Student: The target is a bacterial CbbQ/NirQ/NorQ/GpvN family protein, with this sequence: MTKEFATAFAQRWVESWNAHDLEKTLSFYSEDFIIETPMALLLYPQSGGTVVGKSEVSKYWAIGLKKNPHLRFELLDVLVGVNSLGIHLFNASSNKKSIELMCFNSDMKVHKSIAIYAE

The starting design is a 93-residue minibinder: GLSLEQLQALEAKVNGVRDKKKAPLSKIWDRATGDDPEVAKEWEEQDPPSEEEDARNHAISMRAMDAMFAINRVFMRIKAPIRAQINALQAQQ

Computed backbone of the complex, before any changes:
Amino acid sequence: MTKEFATAFAQRWVESWNAHDLEKTLSFYSEDFIIETPMALLLYPQSGGTVVGKSEVSKYWAIGLKKNPHLRFELLDVLVGVNSLGIHLFNASSNKKSIELMCFNSDMKVHKSIAIYAE
Amino acid sequence: GLSLEQLQALEAKVNGVRDKKKAPLSKIWDRATGDDPEVAKEWEEQDPPSEEEDARNHAISMRAMDAMFAINRVFMRIKAPIRAQINALQAQQ
Repeated sequence: MTKEFATAFAQRWVESWNAHDLEKTLSFYSEDFIIETPMALLLYPQSGGTVVGKSEVSKYWAIGLKKNPHLRFELLDVLVGVNSLGIHLFNASSNKKSIELMCFNSDMKVHKSIAIYAE
Repeated sequence: GLSLEQLQALEAKVNGVRDKKKAPLSKIWDRATGDDPEVAKEWEEQDPPSEEEDARNHAISMRAMDAMFAINRVFMRIKAPIRAQINALQAQQ
């Protein structure tokens, strides 16, 4: 993928999260996408840290926004792969950096993502 | 050595201790964000939190989150030898 696409995607993804717009955020993802995140171990422990599909992820993300109503991401950098990108983020609400790794399908929807948090 | 079933039972007990340690922090987090039913009712029946009160609640919720992550990290280390033995036995099946 191009750097132009990845940068524009990352900016729109951050904007949707900062708007706390769950439907817009979900629109970036395929119907059967998978997310892996340490936060789901805390907020959605039945998942074991991996949440599958828009229905379950919508429930998990609704909990996450309620549990962190001050959530606000700042985009630090975008790294580009063949069919993937990495978003380097700062979360102003928690004062922590994180990485969001995203894998895209042929429709250019995210079908898997991995969140990696700083301690 | 312990059997696979015994190791899995030991892991479940360790997870139970972890969850007991996390429970009061989860309660603190729920109360700070209004997820706790008692607090949610209080906020609905009275004025919502002031800006200063909201900032204090946010700080409390972030500290509870950090503590729960720390507990998870400690218990991952405690479980590491248990998981290693389980993985080794399962690879033999």

How does it sit on the target?

Tutor: The complexes we discuss are modeled, so both structures and binding outcomes are predictions rather than measurements. On the binder's first helix and the loop after it, W29, D30, T33 and D35 gather around target K67. The third helix runs from target H70, S93 and S94, past K96, to E119 and a nonpolar patch of P38, M39 and L42.

Student: What happens with W43R/D47G/F69L?

Tutor: Binder W43 and D47 make no steady target contact, while F69 rests on the nonpolar patch. This mutant is less likely to bind, by the model, and has no reliable placement. A smaller side chain may cover the patch poorly, though the other changes could also unsettle the binder's fold.

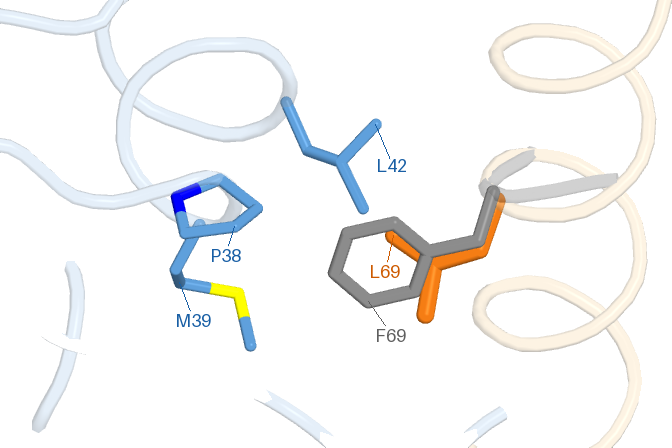
F69L is overlaid on the earlier pose near target P38, M39 and L42, with the old side chain gray, the new one orange and target residues blue. Here and below, any dashes link polar atoms that lie close in one sampled model; the discussion ignores those that don't recur across predictions.

Student: And S26D, where the serine in the first helix has no steady partner?

Tutor: It is predicted to be neutral, so the start remains the working design. The aspartate forms a salt bridge with target K67, but binder D35 loses its bridges to target K66 and K67. The gain and the losses may cancel.

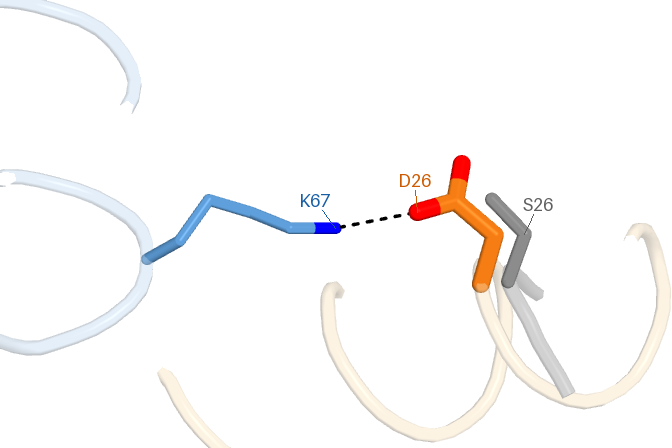
S26D is shown with target K67.

Student: What about D35G/R73I?

Tutor: Binder D35 pairs with those two lysines, and R73 with target E119. The mutant is expected to be a weaker binder, with no dependable pose. Neither new residue can form a salt bridge, a plausible cause, but their effects can't be separated.

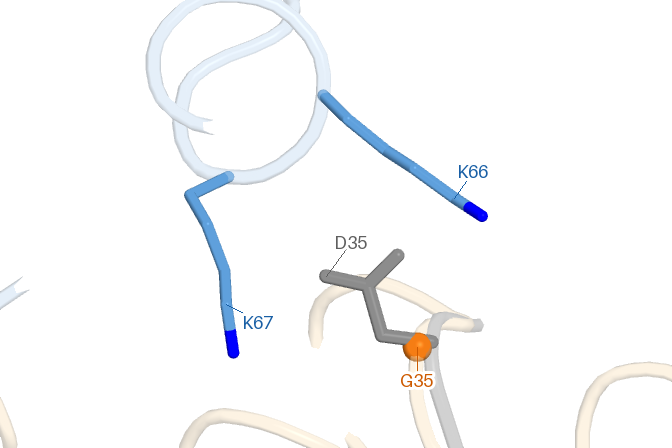
D35G is overlaid on the earlier pose beside target K66 and K67.

Student: How does H58S fare on its own?

Tutor: Binder H58 lies against target H70 and S93 and hydrogen-bonds to the S93 backbone. The change is computed to be unfavorable, leaving the placement uncertain. Serine can make hydrogen bonds too, but it probably lacks the reach and the flat packing surface of the ring.

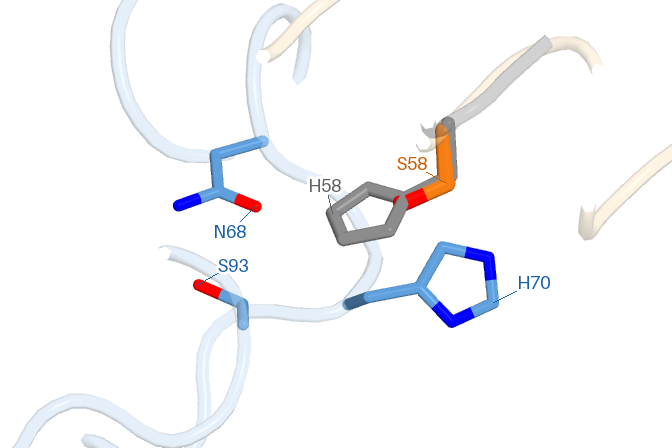
H58S is overlaid on the earlier pose near target N68, H70 and S93.

Student: Binder D30 forms a salt bridge with target K67. What does D30A do?

Tutor: It is predicted to be deleterious, and no convincing complex emerges. As this is a single change, it suggests that the carboxylate matters even with binder D35 serving the same lysine.

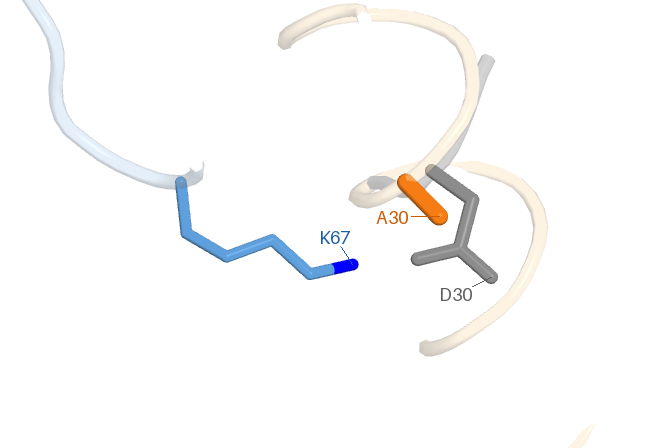
D30A is overlaid on the earlier pose beside target K67.

Student: And D30E/T33D/H58A?

Tutor: Binder D30 and T33 both meet target K67, and H58 holds target H70 and S93. The model makes this mutant less likely to bind and cannot place it securely. Losing the histidine could be enough, judging by H58S, so we learn little about the two acids.

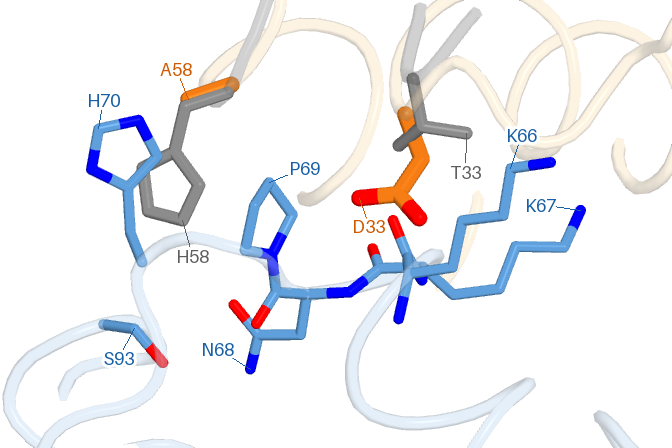
H58A and T33D are overlaid on the earlier pose with target K66, K67, N68, P69, H70 and S93.

Student: What does S26F make of that unpartnered serine?

Tutor: Predicted binding is about the same, and the change isn't kept. The ring settles against target L42, while binder D35 loses its bridge to target K66. Perhaps the added nonpolar contact only makes up for that loss.

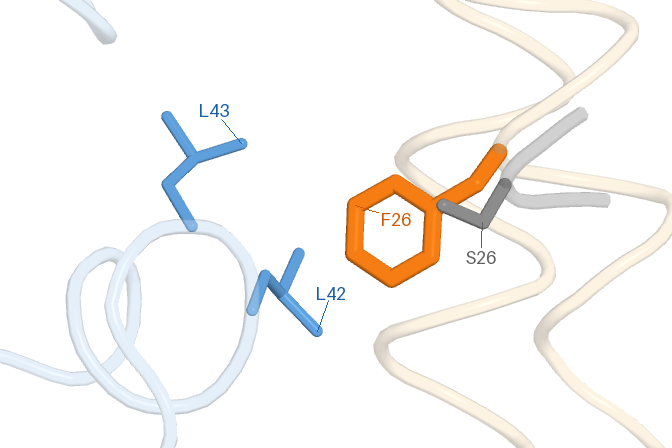
S26F is shown with target L42 and L43.

Student: How about D35L/D66S?

Tutor: Binder D35 pairs with target K66 and K67, and binder D66 with target K96. Replacing both is computed to be unfavorable, with no clear pose. The lysines presumably miss their acidic partners, though either change could dominate.

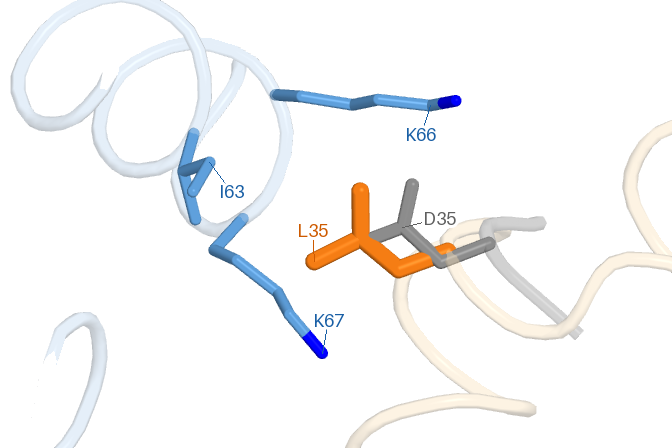
D35L is overlaid on the earlier pose near target I63, K66 and K67.

Student: What comes of H58N/M62I?

Tutor: Binder H58 contacts target H70 and S93, and M62, a helical turn along, touches target S94. A weaker binder is expected, and its placement is doubtful. Asparagine keeps some of histidine's polar character but no ring, which may be the trouble; the isoleucine could contribute too.

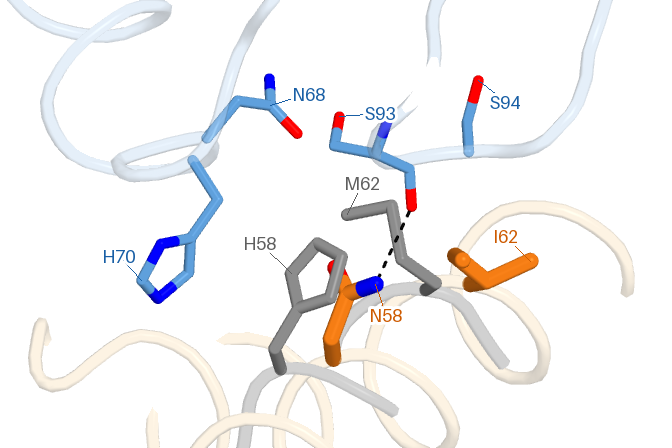
H58N and M62I are shown with target N68, H70, S93 and S94.

Student: And W29Y/D54E/F69L?

Tutor: Binder W29 lies on target L43 and K67 and hydrogen-bonds to the K67 backbone. Binder D54 hydrogen-bonds to target H70, and F69 covers the nonpolar patch. The mutant is predicted to be neutral and isn't kept. However, it sits differently: binder L69 meets target L75, L76 and D77, Y29 only grazes target A8, and E54 has no steady partner. The result therefore doesn't show that the original site tolerates these changes.

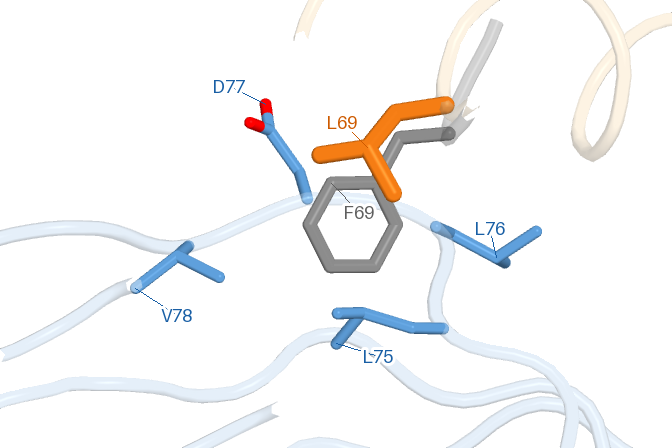
F69L is shown near target L75, L76, D77 and V78, with the old binder overlaid on the new pose.

Student: What about S26Y, again at the serine without a steady contact?

Tutor: This change is predicted to be beneficial, and it enters the working design. The tyrosine rests against target L42 and hydrogen-bonds to its backbone. Phenylalanine reaches the same leucine without a net gain, so the hydroxyl probably makes the difference, anchoring the ring to a main-chain polar group.

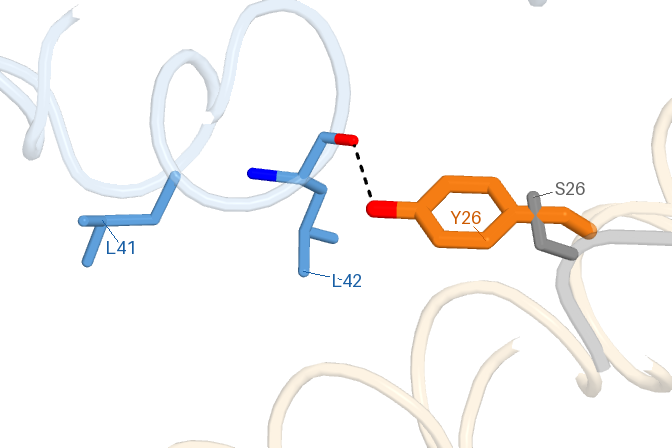
S26Y is shown with target L41 and L42.

Student: With Y26 in place, how does D30A/D54L do?

Tutor: Binder D30 pairs with target K67, and D54 hydrogen-bonds to target H70. The mutant is far less likely to bind, by the model, and lacks a trustworthy pose. Nonpolar side chains can supply neither interaction, and the tyrosine apparently can't compensate.

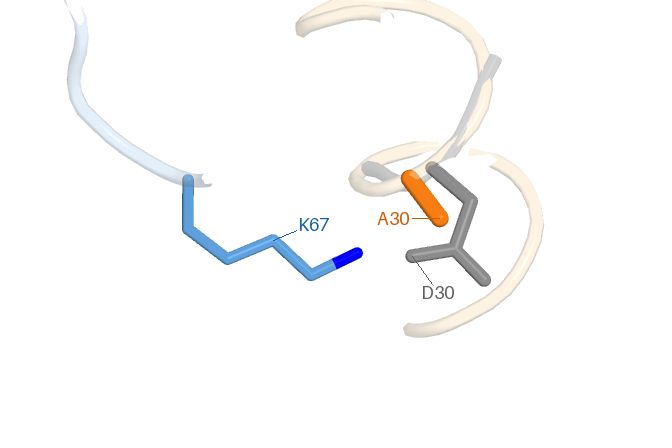
D30A is overlaid on the earlier pose next to target K67.

Student: And D35E/H58L/R73Y?

Tutor: The old residues meet, in order, target K66 and K67, target H70 and S93, and target E119. The combination is computed to be strongly unfavorable, with no settled placement. Leucine can't make histidine's hydrogen bond, and tyrosine lacks arginine's charge. Either might matter, as might the longer acid.

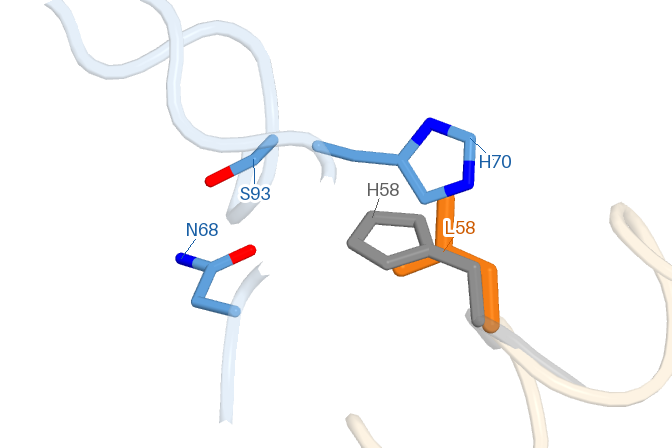
H58L is overlaid on the earlier pose near target N68, H70 and S93.

Student: What does D54G/D66G do, given that those aspartates engage target H70 and K96?

Tutor: It is expected to be a much weaker binder, and its pose is unreliable. Both polar contacts lose their side chains. Glycine also tends to destabilize helices, so the third helix itself may suffer.

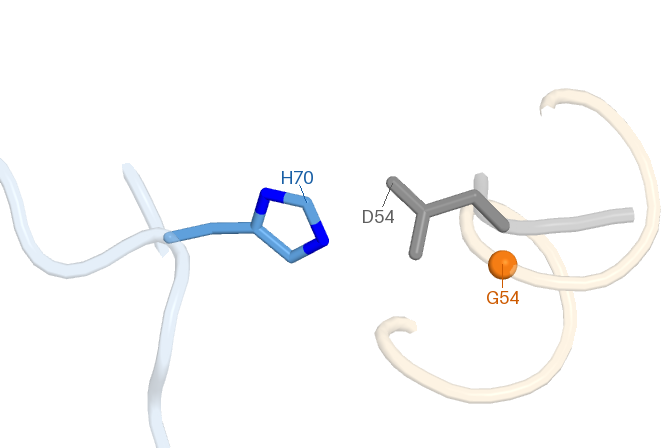
D54G is shown with target H70.

Student: How about D30E/R73Q?

Tutor: Binder D30 and R73 form salt bridges with target K67 and E119, respectively. The pair is predicted to be strongly deleterious, without a convincing complex. Glutamate keeps the charge but may hold it too far out, while glutamine gives up a charge. This mutant can't tell us which matters.

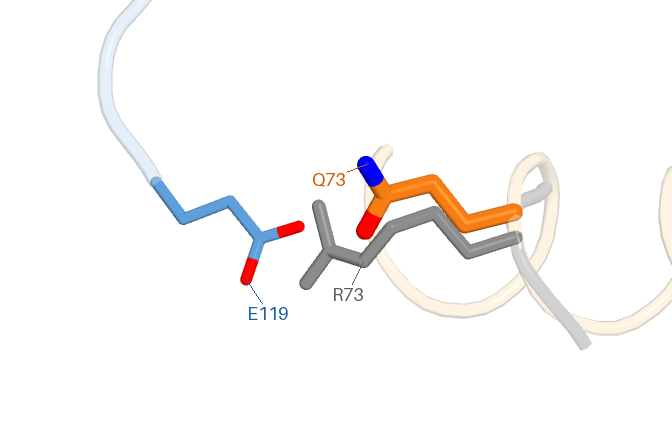
R73Q is overlaid on the earlier pose beside target E119.

Student: And M62V/R73H?

Tutor: Binder M62 touches target S94, and R73 pairs with target E119. This mutant is more likely to bind, by the model, and becomes the working design. Valine still touches S94, while the histidine has no steady contact. Elsewhere, binder W29 gains contact with target L42 but loses its backbone hydrogen bond, T33 gains a hydrogen bond to target K67, and D35 stops leaning on target K66.

A small resettling may explain the gain, though neither change can be credited alone. The E119 salt bridge looks dispensable here, which casts more suspicion on D30E in the previous mutant.

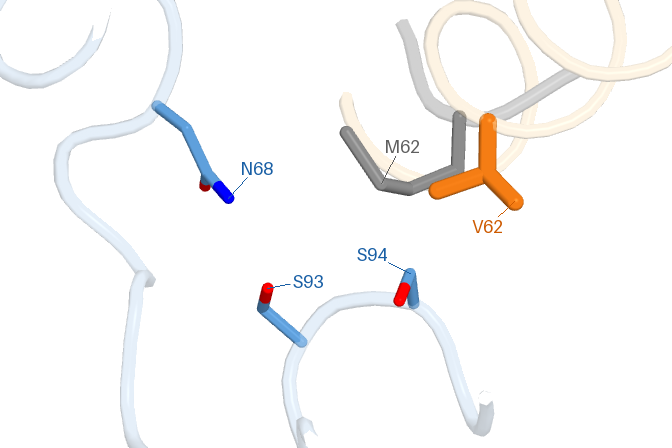
M62V is shown with target N68, S93 and S94.

Student: What happens with T33L/H58Y/F69I?

Tutor: Binder T33 now hydrogen-bonds to target K67, H58 holds target H70 and S93, and F69 covers the patch. The model makes this mutant far less likely to bind and finds no firm placement. Leucine lacks the hydroxyl, tyrosine may be too large for histidine's spot, and isoleucine has no broad ring. Any of these could be responsible.

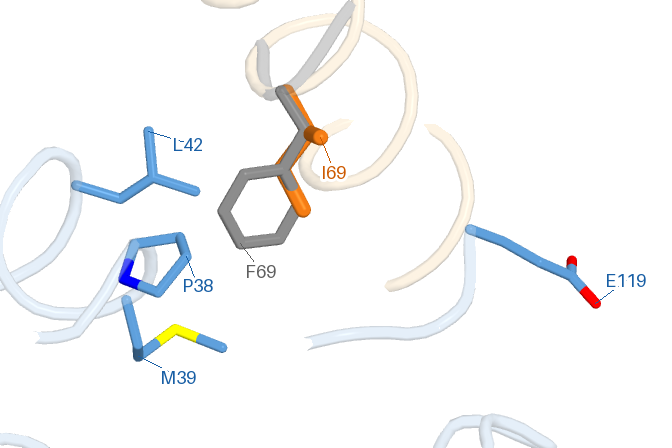
F69I is overlaid on the earlier pose near target P38, M39, L42 and E119.

Student: And V62M/M65E/F69L?

Tutor: Binder V62 touches target S94, M65 touches target M39, and F69 spans the patch. The set is computed to be neither favorable nor unfavorable, so the working design stays. Methionine and glutamate keep their positions' contacts, but leucine reaches only target L42. Reduced coverage is either tolerated here or offset by another change.

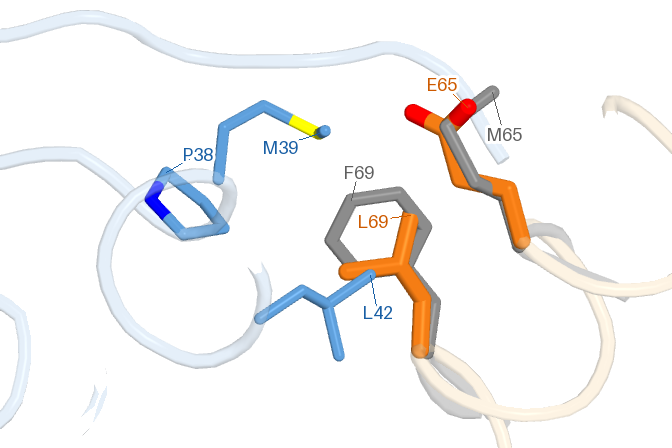
F69L and M65E are shown with target P38, M39 and L42.

Student: What about D47G/M65E/H73R?

Tutor: Binder D47 and H73 have no steady partners, and M65 lies against target M39. The mutant is expected to be a stronger binder, and all three changes are kept. The arginine rests against target E119 without a salt bridge, the glutamate only brushes target M39 and L42, and the loop glycine makes no steady contact. These contacts don't clearly explain the gain.

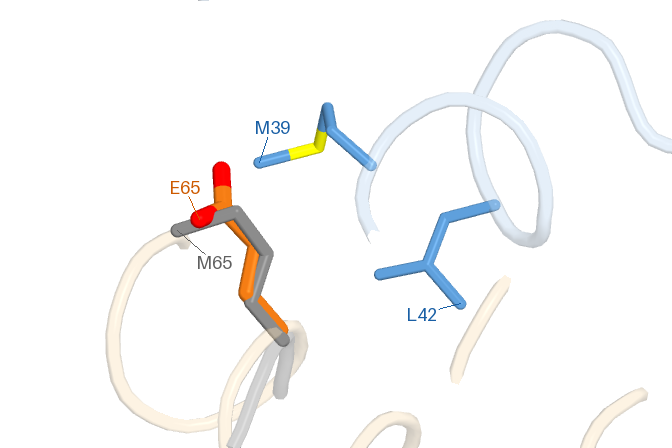
M65E is shown with target M39 and L42.

Student: Which design comes out best overall?

Tutor: That one, which differs from the start by S26Y/D47G/M62V/M65E. By the model it is far more likely to bind than the start, and its interface is predicted with confidence. Its sequence is: GLSLEQLQALEAKVNGVRDKKKAPLYKIWDRATGDDPEVAKEWEEQGPPSEEEDARNHAISVRAEDAMFAINRVFMRIKAPIRAQINALQAQQ

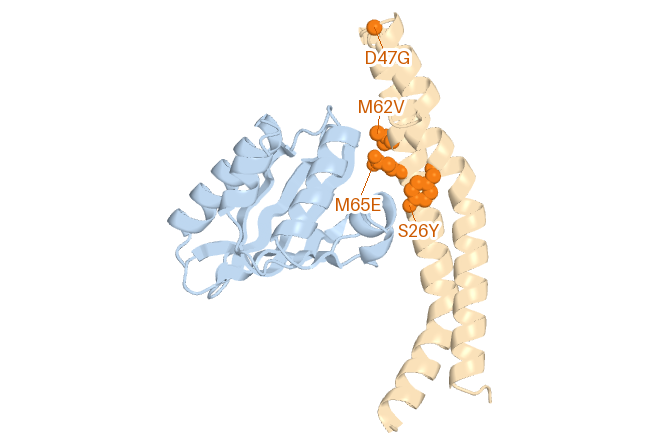
The final complex shows the target in pale blue and the binder in pale orange, with side chains that differ from the start as orange spheres.

Student: So what does this target want from a binder?

Tutor: The predictions favor acidic and polar partners for its lysines: binder D30, T33 and D35 around target K67, and binder D66 at target K96. They also favor binder D54 and H58 at target H70, with the histidine reaching the S93 backbone. Of these, only D30 and H58 are supported by single changes.

Around target L42, they favor nonpolar cover from binder W29, M68 and F69, plus a tyrosine at 26 that both packs and bonds to the backbone. There is some latitude: binder position 62 takes valine or methionine, 73 takes arginine or histidine, and 69 can take leucine in some combinations.

The predictions argue against stripping those interface aspartates or replacing H58, since every mutant that removes one of those acidic charges or that histidine fares worse.